Biochemist: The target is a YopX protein domain-containing protein: MNWYKIEVDDGTPRGYTYVGASEESFESISNKIMLNEVIRLDDLLYKKDGEVFKWEHWDNTLIPSVYINPKNVVTIMQFKDDPLVISK

The starting minibinder is: SNMRALNEKIREVEKYESLISIRGGMRLARKIMRRMGYSEEEIDRILRRVRRRAGGRRYIDFLELLYIFKNVLNQ

Co-folded model of the target and the binder:
């Protein structure tokens, strides 16, 4: 399981950054981005007060996943370690 | 100071495997240079030189782009 930080241009000046997991390698995800193929991140994390947290599911039907339009990707970075252990 | 910030970013990014879009990279760089007090004319001149060196690529290794900026700013 690999952890990624993907910054996207969502039309706002700030943009948005996803932090999530994938079984795909950096090479595989990067190739998809360059070929304009949709990419998926799972186990999305959110950031509060400089710390990273898991999403909580109260009914087990909500899956914290996203499909990302590759045309909107600004950066993709692969974490060396689990981001829950490192706070950035 | 400008070189210090750029060198700090290089040290951060070299710890990761990463890509950056050229379009997104230029937009981010313009925002940073404005905050640092560059005029729009200076920014345009610098970004033209960087874009020329990056070529027609949509995505580039993030570290490679940072080194292109470093080389342009040292001229």
């Amino acid at each position: 399981m690999n952890w990624y930080k993907i910054e996207v241009d969502d039309g706002t000046p700030r943009g948005y950054t996803y932090v999530g997991a994938s079984e795909e390698s950096f090479e595989s995800i990067s190739n998809k981005i360059m070929l304009n193929e949709v990419i998926r991140l799972d186990d999305l994390l959110y950031k509060k007060d400089g710390e990273v947290f898991k999403w909580e599911h109260w009914d087990n039907t909500l899956i914290p996943s996203v499909y990302i339009n590759p045309k909107n990707v600004v950066t993709i970075m692969q974490f060396k370690d689990d981001p829950l252990v490192i706070s950035k | 100071s400008n070189m210090r910030a750029l060198n700090e970013k290089i040290r951060e990014v070299e710890k990761y495997e990463s890509l950056i879009s050229i379009r997104g990279g230029m937009r981010l760089a313009r925002k940073i240079m404005r905050r640092m007090g560059y005029s729009e004319e200076e920014i345009d001149r610098i970004l033209r030189r960087v874009r020329r060196r990056a070529g027609g690529r949509r995505y580039i290794d993030f570290l490679e782009l940072l080194y292109i900026f470093k080389n342009v700013l040292n001229q």

Structural biologist: All structures and binding changes here are computed predictions, not laboratory measurements.

Biochemist: What does Tyr59Gln do in the binder's second strand?

Structural biologist: It is predicted to bind far worse. Tyr59 rests against target Ile33 and hydrogen-bonds to the target backbone at Pro70 and Val73. With glutamine, no reliable binding arrangement emerges. Glutamine can form hydrogen bonds but probably lacks the reach and nonpolar surface needed here. The starting design remains our best so far, the incumbent.

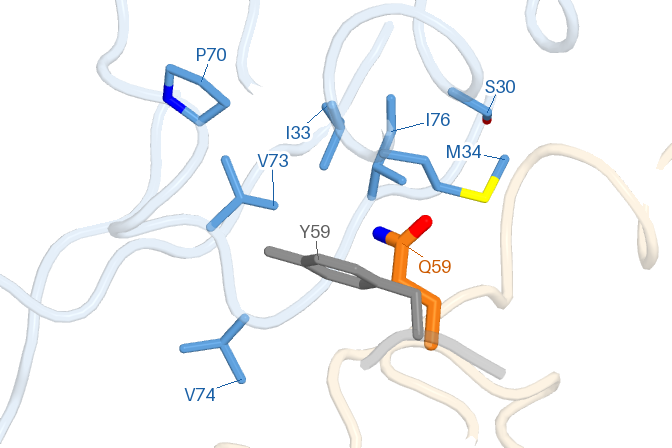
Tyr59Gln is overlaid on the earlier pose near target Ile33, Pro70 and Val73, with the old side chain gray, the new one orange and target residues blue. The close-ups each come from a single predicted structure, whose polar contacts are dashed; only those that persist from model to model count as bonds in the text.

Biochemist: What about Val13Met in the first helix with Ile20Leu in the first strand?

Structural biologist: The predicted effect is strongly negative, so neither is kept. Val13 only grazes target Met77, while Ile20 lies against target Val74 and Thr75. The variant cannot be placed with confidence, and I cannot say which mutation is responsible.

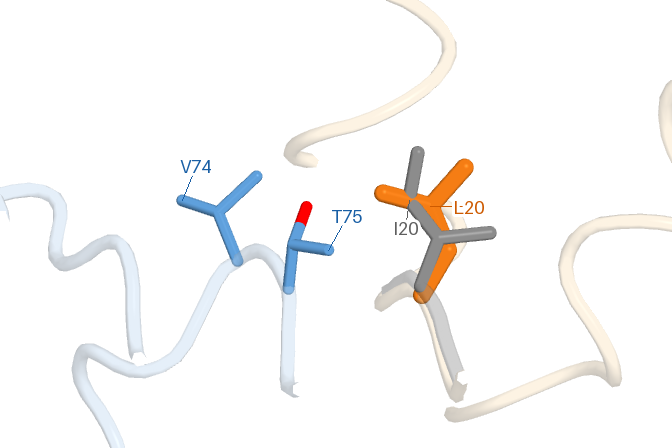
Ile20Leu is shown beside target Val74 and Thr75.

Biochemist: And Glu17Trp, in the first strand, together with Tyr59Ile?

Structural biologist: That pair is predicted to bind far worse and is dropped. Glu17 touches target Phe26 and pairs its backbone with target Gln78, but the variant's contacts are uncertain. Losing the ring at binder position 59 is a plausible cause, though this pair does not isolate it.

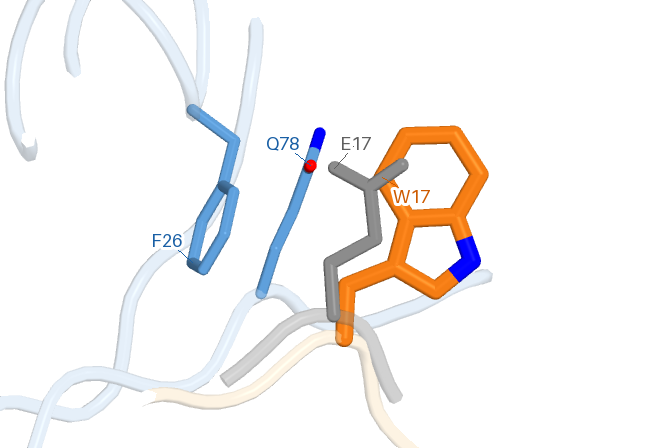
Glu17Trp is shown with target Phe26 and Gln78.

Biochemist: How does Leu19His fare in the first strand?

Structural biologist: It is predicted to bind much worse, so leucine stays. Leu19 makes a backbone hydrogen bond with target Ile76, whereas the variant finds no dependable placement. Histidine could make that same bond, so I suspect its polar ring suits the surroundings poorly.

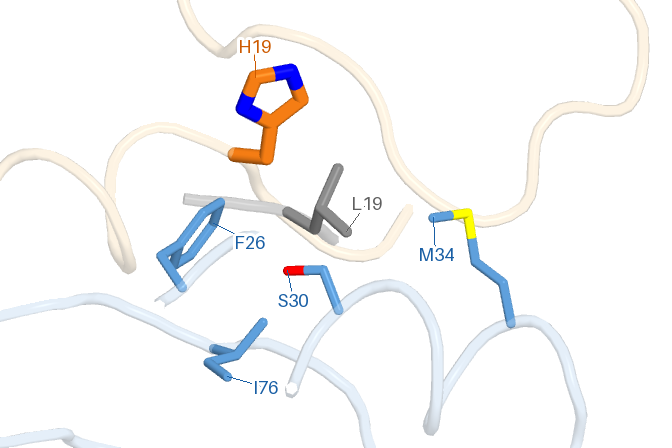
Leu19His is overlaid on the earlier pose near target Phe26, Ser30, Met34 and Ile76.

Biochemist: What happens with Glu17Asp?

Structural biologist: The predicted effect is neutral, and the incumbent stands. The shorter acid keeps both the contact with target Phe26 and the backbone bond to Gln78, suggesting that glutamate's extra length adds little.

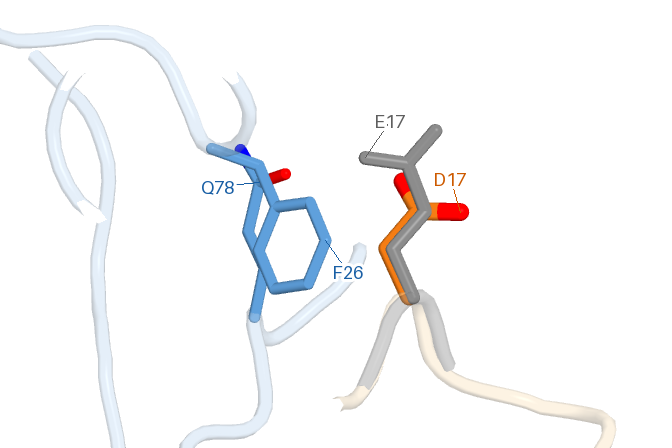
Glu17Asp appears beside target Phe26 and Gln78.

Biochemist: What about Glu17Lys with Tyr59Trp?

Structural biologist: This variant is predicted to bind far better and becomes the incumbent. Lys17 preserves glutamate's contacts and also leans against target Gln78. Trp59 gives up tyrosine's hydrogen bonds but covers target Met34 and Val73 as well as Ile33. Its larger ring plausibly suits that hydrophobic patch, although the two mutations must share the credit.

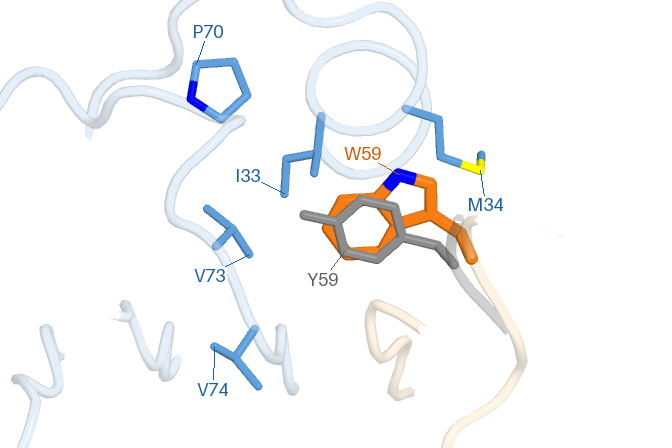
Tyr59Trp is shown among target Ile33, Met34, Pro70, Val73 and Val74.

Biochemist: And Tyr16Ala, in the loop before the first strand?

Structural biologist: The predicted effect is strongly negative. Tyr16 spans target Met77, Gln78 and Phe79, while alanine reaches only Met77. A methyl group apparently cannot replace the ring's broad surface, so tyrosine stays.

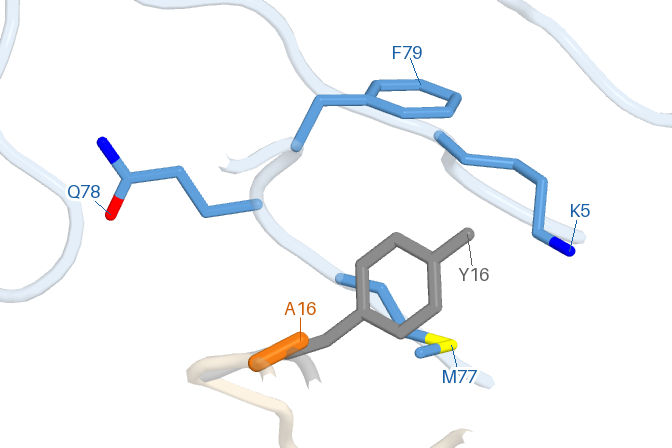
Tyr16Ala is shown with target Lys5, Met77, Gln78 and Phe79.

Biochemist: What does Phe62Glu do in the fourth helix?

Structural biologist: It is predicted to bind far worse and is discarded. In the incumbent, Phe62 sits against target Thr75 and Met77; glutamate merely brushes Thr75. Binder Tyr16 also loses target Gln78 and Phe79. New contacts form from binder Ser18 to target Ile76 and binder Leu19 to target Ser30, but they seem unable to offset replacing a nonpolar ring with a charge.

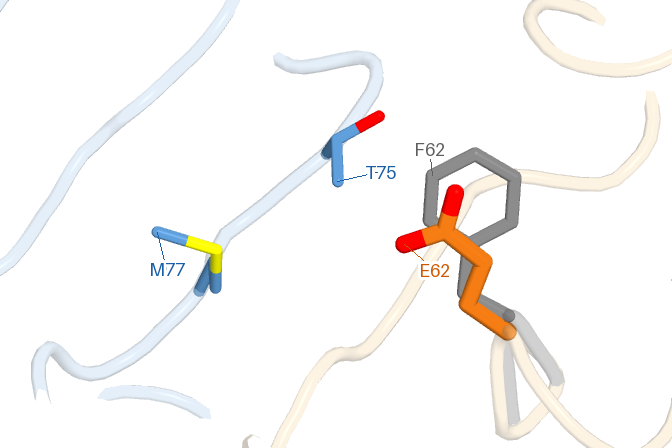
Phe62Glu appears beside target Thr75 and Met77.

Biochemist: How about Leu19Ile?

Structural biologist: It is predicted to bind about as well as the incumbent, which stays. Leu19 now touches target Met34. Isoleucine adds packing against target Ser30 and Ile76 and keeps the backbone bond, so extra contacts alone do not guarantee a predicted gain.

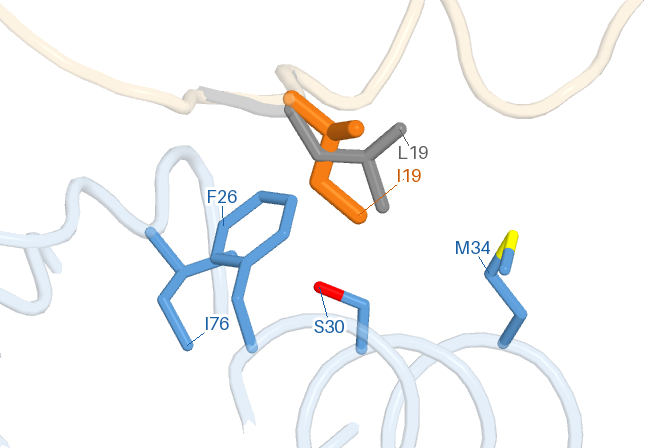
Leu19Ile is shown near target Phe26, Ser30, Met34 and Ile76.

Biochemist: What is the effect of Trp59Glu?

Structural biologist: The predicted effect is large and negative, so tryptophan remains. Trp59 covers target Ile33, Met34 and Val73, while the glutamate variant has no convincing docked position. Burying a carboxylate against those hydrophobic residues is probably costly.

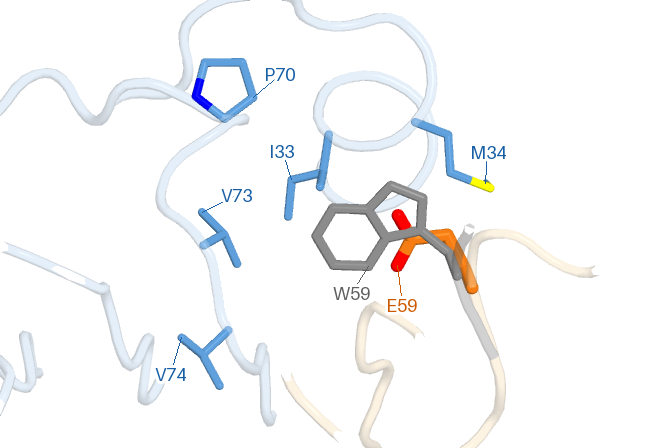
Trp59Glu is shown with target Ile33, Met34 and Val73.

Biochemist: And Ile20Ala?

Structural biologist: Predicted binding is essentially unchanged, and isoleucine is retained. Alanine only skims target Val74 and Thr75, where isoleucine rests, but binder Ser21 gains contact with Val74. Bulk at binder position 20 seems dispensable in this background.

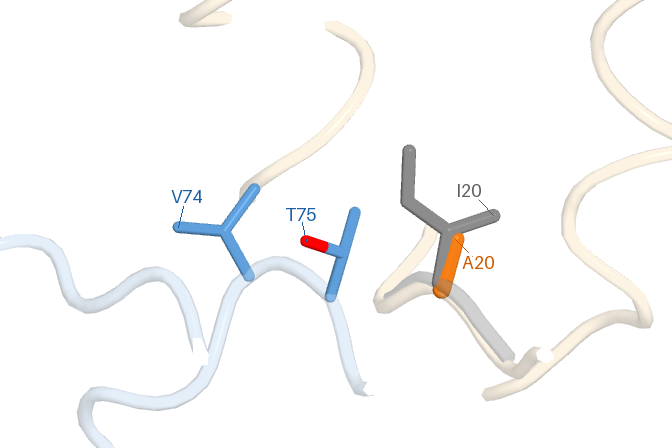
Ile20Ala appears next to target Val74 and Thr75.

Biochemist: What happens with Leu19Tyr?

Structural biologist: It is predicted to bind better and is carried forward. Tyrosine keeps the contact with target Met34 and the backbone bond to Ile76, while extending to Phe26 and Ser30. A salt bridge also appears between binder Glu12 and target Lys5. The large ring may cover this face of the target helix better than leucine, isoleucine or the smaller, polar histidine.

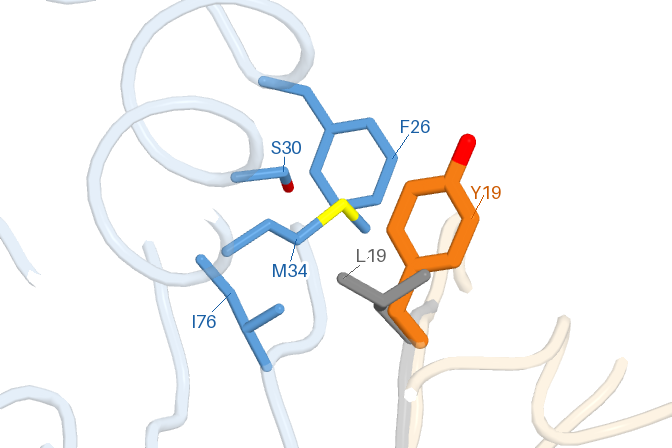
Leu19Tyr is shown among target Phe26, Ser30, Met34 and Ile76.

Biochemist: How does Phe62Tyr fare?

Structural biologist: The predicted effect is positive, making this the incumbent. Either ring lies against target Thr75 and Met77. Elsewhere, binder Val13 gains packing with target Met77, binder Tyr19 with target Ile76, and binder Tyr16 hydrogen-bonds to target Lys5. The interface may settle differently, but the added hydroxyl has no evident target partner to explain the gain.

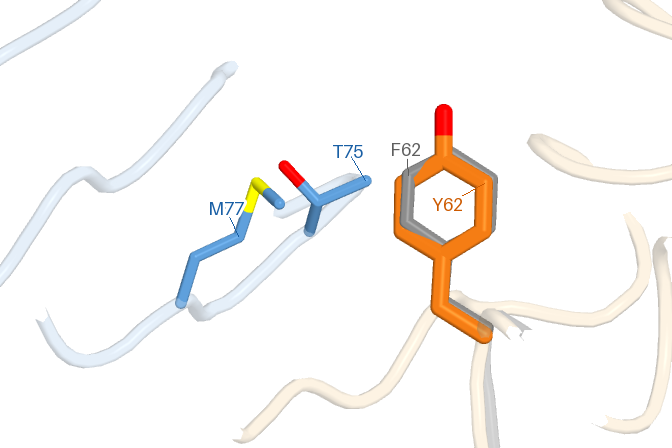
Phe62Tyr is shown beside target Thr75 and Met77.

Biochemist: What about Lys9Met in the first helix with Glu40Asp in the third?

Structural biologist: The predicted effect is neutral, and neither is adopted. Neither position makes lasting contact with the target, before or after. Binder Lys15 gains a backbone bond to target Lys80, and binder Trp59 reaches target Ile76. Meanwhile, the links to target Lys5 and binder Tyr19's packing against Ile76 disappear.

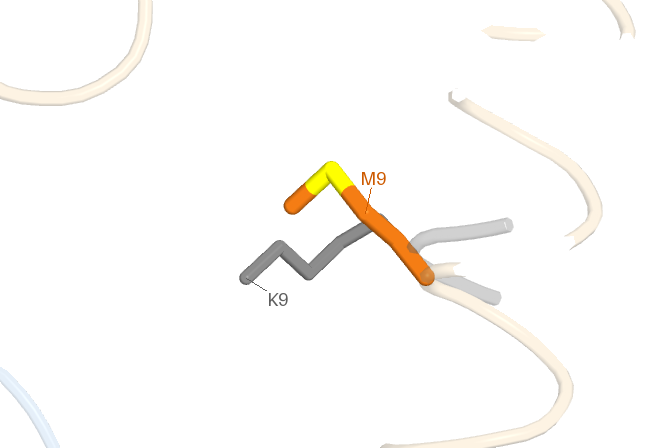
Lys9Met is shown with no target residue close enough to draw.

Biochemist: And Lys17Trp?

Structural biologist: It is predicted to bind about equally well, so lysine stays. In the incumbent, Lys17 forms a salt bridge with target Glu27. Tryptophan trades that for packing against target Gln78 and Lys80, retaining the Phe26 contact and the backbone bond. This tolerance suggests that Tyr59Ile was the damaging half of its pairing with Glu17Trp, although the background differs.

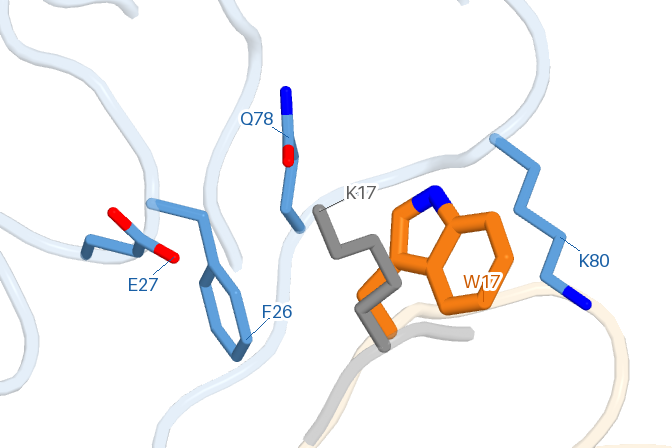
Lys17Trp appears with target Phe26, Glu27, Gln78 and Lys80.

Biochemist: What does Phe69Leu do in the fourth helix?

Structural biologist: Predicted binding hardly changes, and the incumbent stands. Neither side chain engages the target consistently. Binder Lys15 and Trp59 again pick up target Lys80 and Ile76, respectively, while binder Tyr16 loses its bond to target Lys5, suggesting that these contacts shift easily.

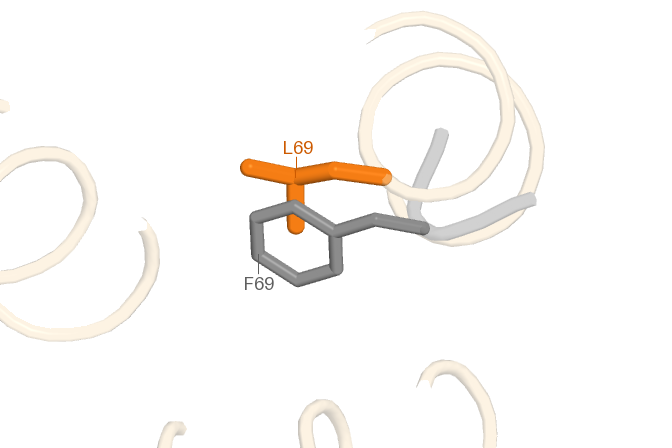
Phe69Leu is shown without target residues, as none lies close enough.

Biochemist: Which design is best overall?

Structural biologist: The one carrying Glu17Lys, Leu19Tyr, Tyr59Trp and Phe62Tyr. It has a confidently modelled interface and is predicted to bind far better than the start.

Its sequence is: SNMRALNEKIREVEKYKSYISIRGGMRLARKIMRRMGYSEEEIDRILRRVRRRAGGRRWIDYLELLYIFKNVLNQ

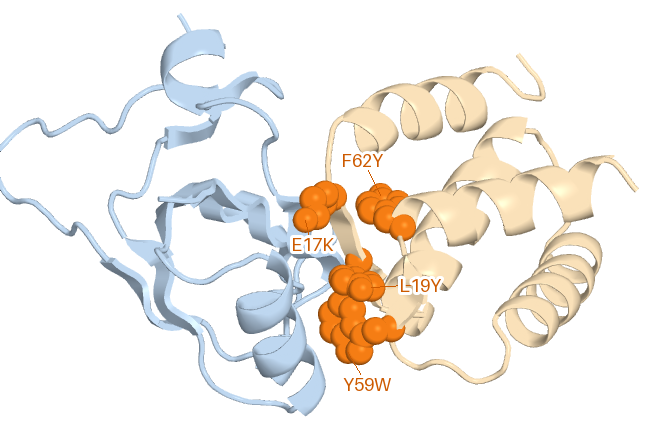
The whole final complex shows the target in pale blue and the binder in pale orange, with side chains that differ from the start as orange spheres.

Biochemist: So what does this target want from a binder?

Structural biologist: The predictions favor a paired strand surrounded by aromatic side chains. Binder positions 17, 19 and 21 make backbone hydrogen bonds to target Gln78, Ile76 and Val74, respectively. Around them, the preferred binder residues are Trp59 on the target's hydrophobic Ile33, Met34, Val73 and Val74; Tyr19 against target Phe26, Ser30 and Met34; Tyr16 across target Met77 to Phe79; and Tyr62 on target Thr75 and Met77.

Binder position 17 accepts varied side chains, and position 20 tolerates alanine. Binder Arg27 forms a salt bridge with target Asp9, though its importance is untested. The predictions argue against alanine at binder position 16, histidine at 19, and replacing the ring with glutamine at 59 or glutamate at 59 or 62.